Designing a minibinder against a phage protein

How does a helix cover a greasy surface while also satisfying the polar groups around it? That is the problem posed by our target, a phage protein. Its strands display leucine, valine and methionine side chains, bordered by a glycine-rich loop and scattered charges. Burying the nonpolar parts generally pays, but any polar group stripped of water needs a new partner.

Here is the target sequence: MMYTAVHLCPDGGVIRHPDTQEVANIQIGDFDSMDDAIQQACLDLKCTQMHNGTLTKGYGKGGFMVVPTQELEAV

And here is our starting minibinder, 70 residues long: SRAEIERKKRKLQGFVNFLKKNAPEKFRSVIEASERVIKNSDDAEEVRNQLFIGRASYDLAAMHVAKRNQ

In silico complex, binder last:
């Protein structure tokens, strides 16, 4: 399943591109499990997991949340 | 300070309430961890970290609710 990392503000809020209002995200890749995608995201983004796929870049620096890519496409 | 911890717990409770109503199964782990922190934690760093997680979960859940209504 394809996974992406959603960009988060320092307070946890989801970042959107100001032009399109699309959720700012970076694709991680295709994995058999979310745990594998989270591990790869931590390596790629130089982050650590806080809880259940929420990643931090450090205090006050925001982070990411790993989700299936289809969650951003789904209705 | 104690007042800041309680203010953050109130914010976190708001996010939890929304998740329980709108996406309880998807965010069960976040809901459970958040409720434990609200009830039991006096650690400012722990409360701050859980609030960060709760806000991210809230925003994702709110986007899905908004899409359903468009």
């Amino acid at each position: 399943m394809m996974y992406t990392a959603v960009h988060l503000c320092p307070d946890g809020g989801v970042i959107r591109h100001p032009d399109t209002q699309e959720v700012a995200n970076i694709q991680i890749g295709d994995f058999d499990s979310m745990d594998d995608a989270i591990q790869q995201a931590c390596l790629d983004l130089k982050c650590t997991q806080m809880h259940n796929g929420t990643l931090t870049k450090g205090y006050g620096k925001g982070g990411f949340m790993v989700v299936p890519t289809q969650e951003l496409e789904a209705v | 300070s104690r007042a800041e911890i309680e203010r953050k717990k109130r914010k976190l409770q708001g996010f939890v309430n929304f998740l329980k109503k709108n996406a309880p199964e998807k965010f069960r782990s976040v809901i459970e961890a958040s409720e434990r922190v609200i009830k039991n934690s006096d650690d400012a760093e722990e409360v701050r970290n859980q609030l960060f997680i709760g806000r991210a979960s809230y925003d994702l859940a709110a986007m899905h609710v908004a899409k359903r209504n468009q």

Every structure and every effect on binding here is computed, not measured.

The binder leans mainly on its third helix, where F52, I53, A56 and L60 cover a target patch that includes L8, M50, T54 and M65. Binder R55 and D59 meet the target loop running from D11 to V14. A script picks the mutations, always in the binder, and each variant is built on and compared with the best design so far, which we call the incumbent.

Variant 1. We begin with K26Y+I53T. K26, in a binder loop, forms a salt bridge with target E71, while I53 rests against target M50, H51 and T54. The calculation disfavors the pair. Y26 only grazes the target, and T53 keeps just target T54. Losing either the charge pair or the nonpolar coverage could be responsible.

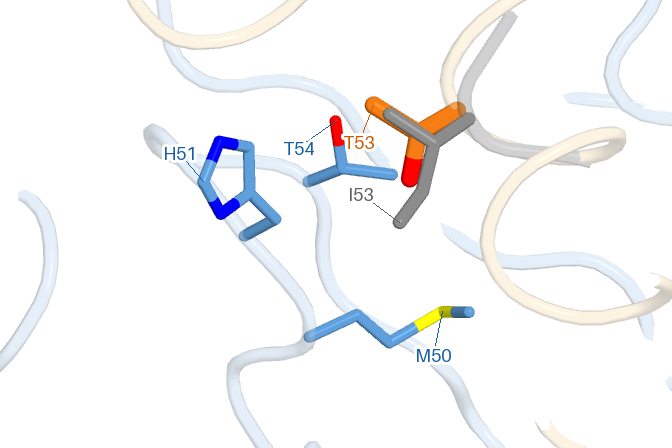
I53T beside target M50, H51 and T54, with the old side chain in gray, the new one in orange and target residues in blue. Here and below, any dashes link polar atoms that lie close in one sampled model; the text counts only contacts that most of the models share.

Variant 2. N49I replaces a polar side chain in helix 3 that lies against target M50. The modelled interaction gets weaker. I49 still touches that methionine, and binder M63 even picks up target V75, so the contacts do not explain the loss.

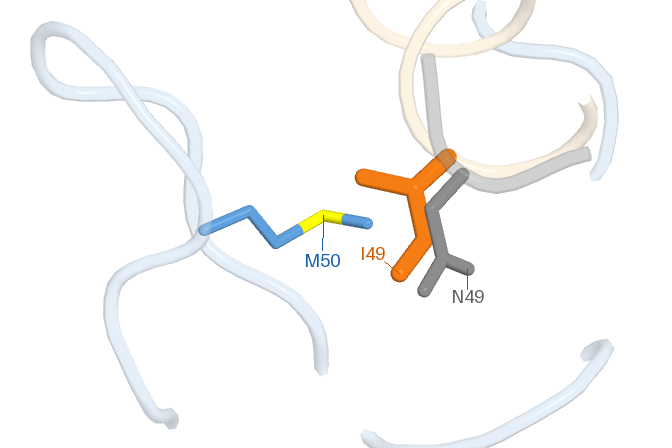
N49I next to target M50.

Variant 3. Now take K26E+N49I+R55N. K26 pairs with target E71, N49 touches target M50, and R55 lies along target D11, G12 and G13, forming a salt bridge to the aspartate. This is computed to be highly unfavorable, and the binder can no longer be placed reliably. Plausibly the trouble is electrostatic: both salt bridges are removed, and an acid is introduced where it would face target E71.

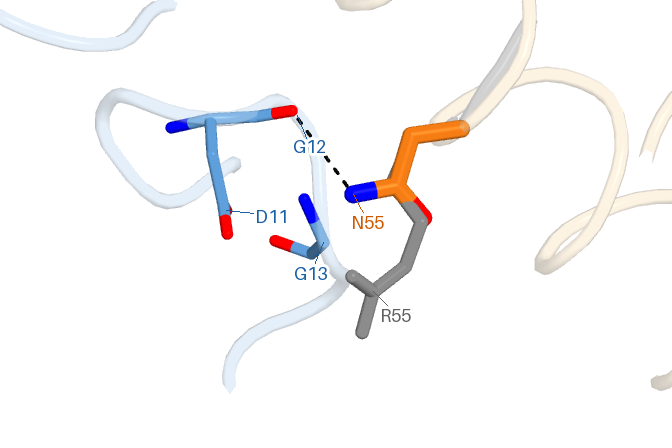
R55N with target D11, G12 and G13.

Variant 4. Next comes F27Y+S29D+M63L. Loop residue F27 has no lasting target contact; S29, in helix 2, hydrogen-bonds to target H51; and M63, in helix 3, touches target V14, R16 and V23. The modelled interaction is essentially unchanged, so the incumbent stays. Y27 remains uninvolved, D29 brushes target H51 and N52, and L63 retains only target R16. Binder I53 and A56 also lose target H51 and M65, respectively. These contacts may be dispensable, or the mutations may offset one another.

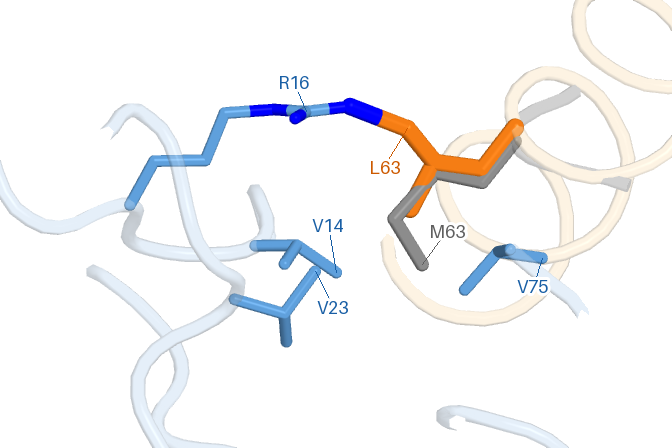
M63L among target V14, R16, V23 and V75.

Variant 5. S57A removes a hydroxyl from a helix 3 residue that only skims target M65. The calculation favors it, and A57 enters the incumbent. The alanine makes no persistent target contact, although binder M63 gains target V75. The benefit is probably indirect: alanine suits a helix better than serine and may steady the one that carries the interface.

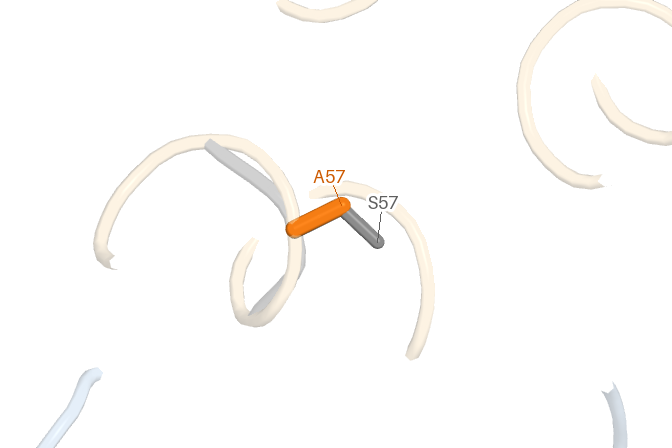
S57A, with no target residue near enough to be drawn.

Variant 6. What about S29E, at the serine that hydrogen-bonds to target H51? It is computed to be unfavorable. The glutamate bonds to target N52 instead, and binder I53 loses touch with target H51. Aspartate accompanied similar losses in variant 4 without a net penalty, so glutamate's extra length may matter, though the other mutations there blur the comparison.

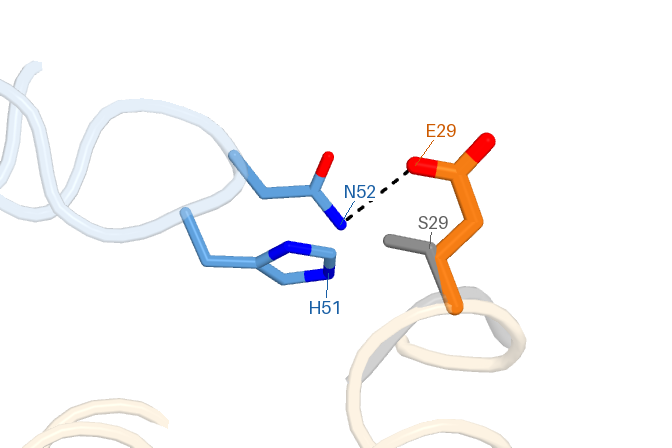
S29E alongside target H51 and N52.

Variant 7. K26Y+D59V changes the lysine paired with target E71 and the aspartate that rests on target V14 and hydrogen-bonds to its backbone. The calculation strongly disfavors this variant and finds no dependable arrangement for the complex. Valine's side chain cannot hydrogen-bond and tyrosine lacks lysine's charge, so the design has probably lost polar anchors at separate sites.

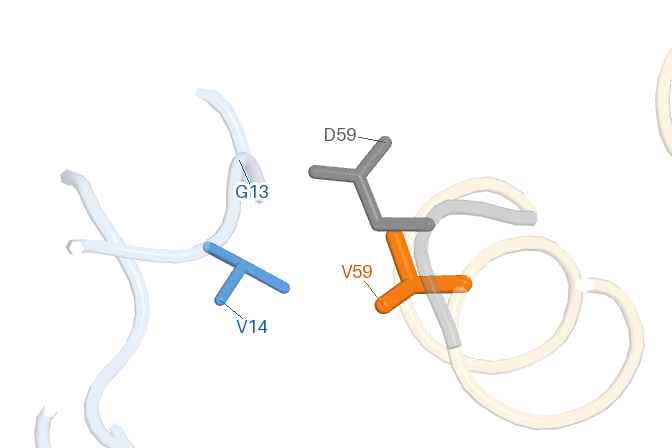
D59V near target G13 and V14.

Variant 8. I53R, on its own, replaces the isoleucine nestled against target M50, H51 and T54. The modelled interaction gets much weaker, leaving no trustworthy geometry to inspect. A likely reading is that a long, charged side chain finds neither room nor a compensating partner on this part of the target's strands.

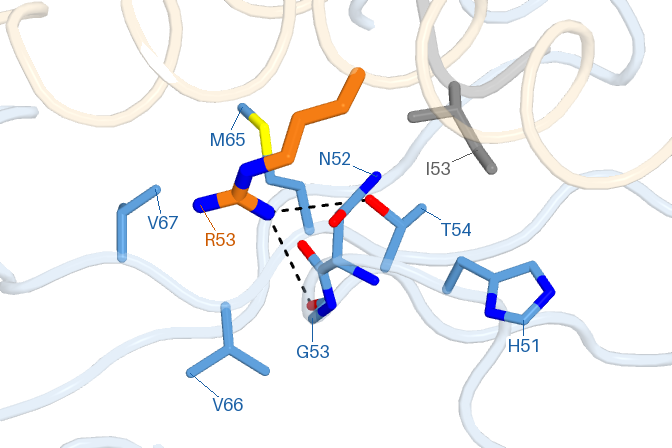
I53R with nearby target residues including H51, N52, T54 and M65.

Variant 9. Toward the end of helix 3, we try H64W. In the incumbent, this histidine touches target E71, A74 and V75. The mutation is disfavored by the calculation. Tryptophan keeps target E71 and V75 but not A74, and binder A56 loses target M65. Perhaps the bulkier ring shifts how the helix sits.

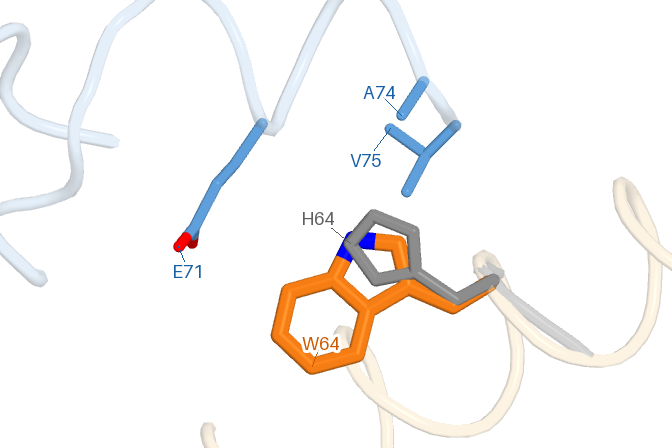
H64W beside target E71, A74 and V75.

Variant 10. R48L+A56V alters the helix 3 arginine that leans on target Y59 and the alanine facing target L8 and M65. The combination is computed to be very unfavorable, and no credible binding mode emerges. Branched valine may be too large for the alanine's space, but we cannot separate that from the loss of the arginine.

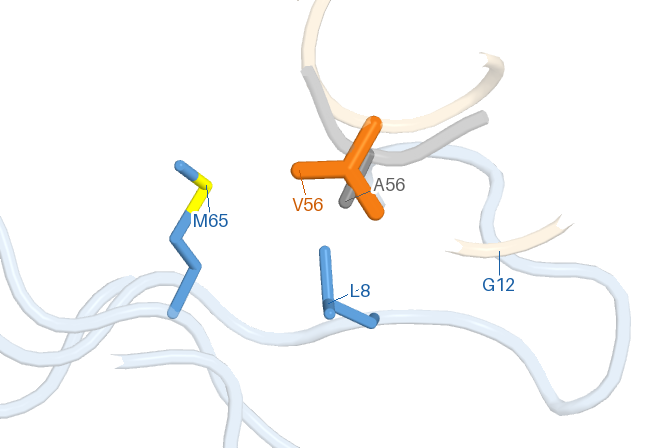
A56V with target L8, G12 and M65.

Variant 11. Consider L60F+M63L. L60 currently touches target M65 and E71, and M63 spans target V14, R16, V23 and V75. The modelled interaction gets much stronger, and both mutations join A57 in the incumbent. F60 adds target V67, while L63 keeps only target V75. Binder H64 regains a hydrogen bond to the backbone of target E71, and binder A56 loses target M65. The aromatic ring plausibly covers the nonpolar strand better; M63L brought no net gain in variant 4, though neither mutation is tested alone.

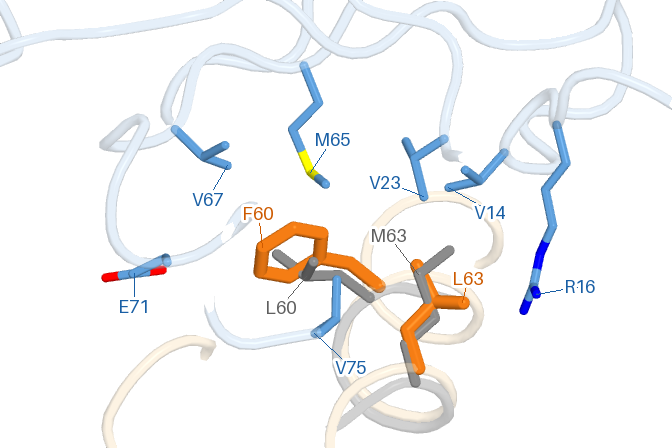
L60F+M63L amid target V14, R16, V23, M65, V67, E71 and V75.

Variant 12. F60W+L63M+H64M works on the same stretch. F60 contacts target M65, V67 and E71; L63 and H64 both touch target V75; and H64 bonds to the target's E71 backbone. The result is computed to be favorable, and all three are carried forward. W60 keeps the phenylalanine's partners, extends to target V6, V14, V23 and V75, and hydrogen-bonds to target E71. M63 recovers target V14 and R16, whereas M64 gives up the backbone bond and makes only glancing contact. The indole seems well matched, offering a broad face to the valines and an NH to a polar partner, but its share of the gain is not isolated.

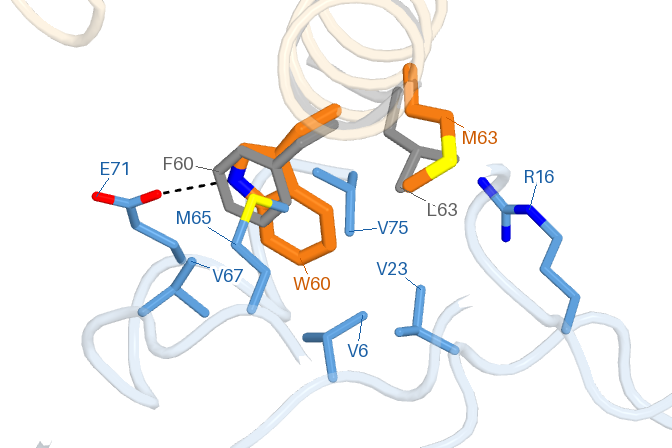
F60W+L63M with target V6, R16, V23, M65, V67, E71 and V75.

Variant 13. In K26R+A56D, we change the lysine bridging to target E71 and the alanine lying on target L8. This is heavily disfavored by the calculation, and the binder's position becomes uncertain. Since arginine preserves the positive charge, suspicion falls on the aspartate, which would have to shed water against a nonpolar surface.

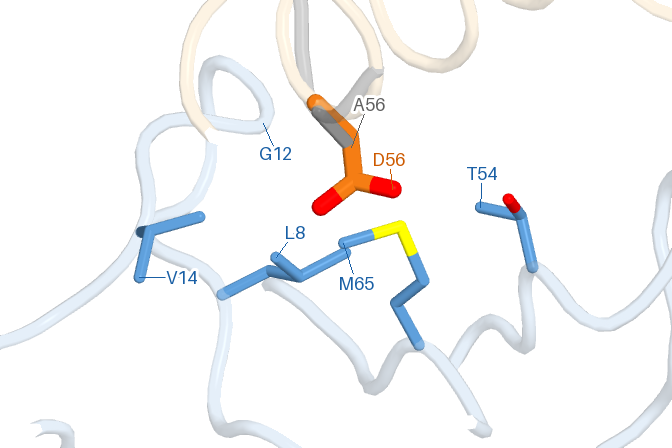
A56D, with the variant laid onto the earlier design's pose, near target L8, G12, V14, T54 and M65.

Variant 14. I53F+M64F puts rings in place of I53, which contacts target M50, H51 and T54, and M64, which grazes target A74 and V75. The modelled interaction weakens sharply. F53 reaches target Q49 and T56 but leaves M50, as do binder N49 and F52, and binder S29 loses a backbone hydrogen bond with target H51. New contacts, including F64 against target E71 and V75, do not compensate. The ring at 53 may disrupt the fit around target M50.

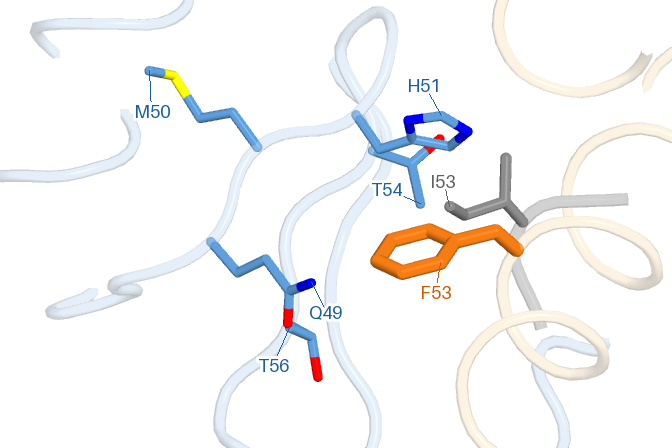
I53F among target Q49, M50, H51, T54 and T56.

Variant 15. We turn to S29Q+N49V+F52R. S29 hydrogen-bonds to target H51 and N52, N49 touches target M50, and F52 sits among target L8, P10, D11, G12, M50, T54 and G62. The calculation disfavors the set. Q29 touches target N52 without those bonds, and V49 keeps target M50. R52 hydrogen-bonds to target T56 and the backbone of target P10, K61 and G62, but leaves L8, G12 and T54. Its new polar bonds may not repay the lost aromatic burial and serine bonds.

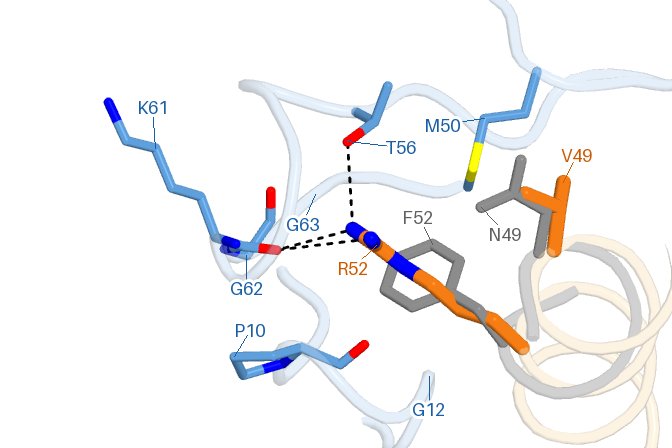
N49V+F52R with target P10, G12, M50, T56, K61, G62 and G63.

Variant 16. V30L+I53R+K67Y spans two helices. V30, in helix 2, brushes target H51 and N52; I53 covers target M50, H51 and T54; and K67, late in helix 3, lies against target A74 and V75. The variant is computed to be strongly unfavorable, with no well-defined complex. I53R did the same alone in variant 8, so it may be sufficient here, and we learn little about its companions.

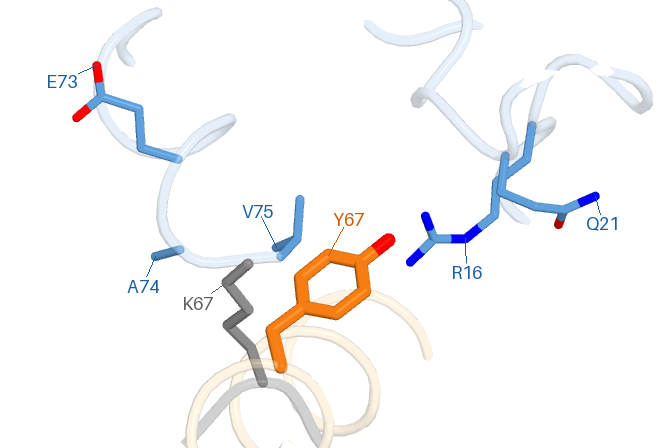
K67Y, with the variant laid onto the earlier design's pose, near target R16, Q21, E73, A74 and V75.

Variant 17. M64L exchanges one nonpolar side chain for another where methionine scarcely reaches target A74 and V75. The calculation is about indifferent, and the incumbent keeps M64. Leucine does settle against both residues, which suggests that closer packing at this spot adds little.

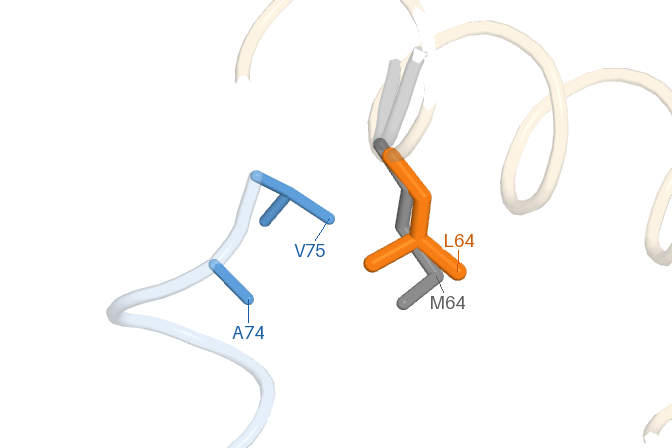
M64L next to target A74 and V75.

Variant 18. Here is D59I+M63D+M64V. D59 bonds to the backbone of target V14, M63 touches target V14, R16 and V75, and M64 skims target A74 and V75. The modelled interaction becomes far weaker. I59 still touches target V14 but cannot make the hydrogen bond, D63 forms a salt bridge with target R16, and V64 stays marginal. Binder R55 loses target G12 and G13, and binder I53 loses target H51. The grip on the target loop appears to loosen despite the new charge pair.

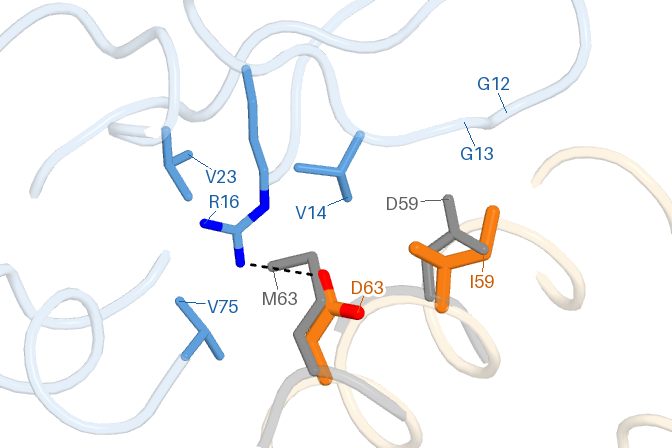
D59I+M63D with target G12, G13, V14, R16, V23 and V75.

The best design overall is variant 12, which the calculation strongly favors over the start. It carries S57A+L60W+H64M, position 63 having returned to methionine, and its interface is predicted with confidence.

Its sequence is: SRAEIERKKRKLQGFVNFLKKNAPEKFRSVIEASERVIKNSDDAEEVRNQLFIGRAAYDWAAMMVAKRNQ

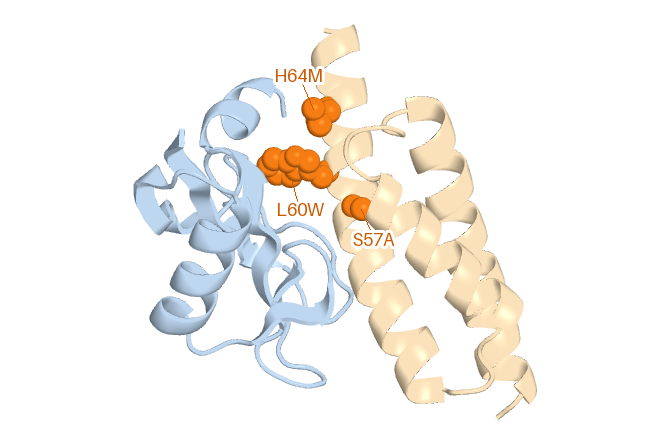
The whole final complex, with the target in pale blue, the binder in pale orange and side chains that differ from the start as orange spheres.

So what does this target want? The predictions favor a helix with a closely fitted nonpolar face: phenylalanine at binder position 52, isoleucine at 53, a small alanine at 56, and a large aromatic at 60, best of all tryptophan reaching the target's valines and E71. Alanine at 57 is favored too, probably as support for the helix. Methionine at 63 and lysine at 67 extend the contact to target V75, while position 64 accepts methionine or leucine about equally.

Around that face, the predictions favor keeping the polar partners: binder K26 for target E71, a compact S29 for target H51 and N52, R55 for target D11, and D59 for the backbone of target V14. They argue against arginine at 53, glutamate at 29, isoleucine at 49 and tryptophan at 64, each tested alone. From combined mutations, and so less firmly, they also warn against a ring at 53, added bulk or charge at 56, and trading the hydrogen-bonding aspartate at 59 for a nonpolar side chain.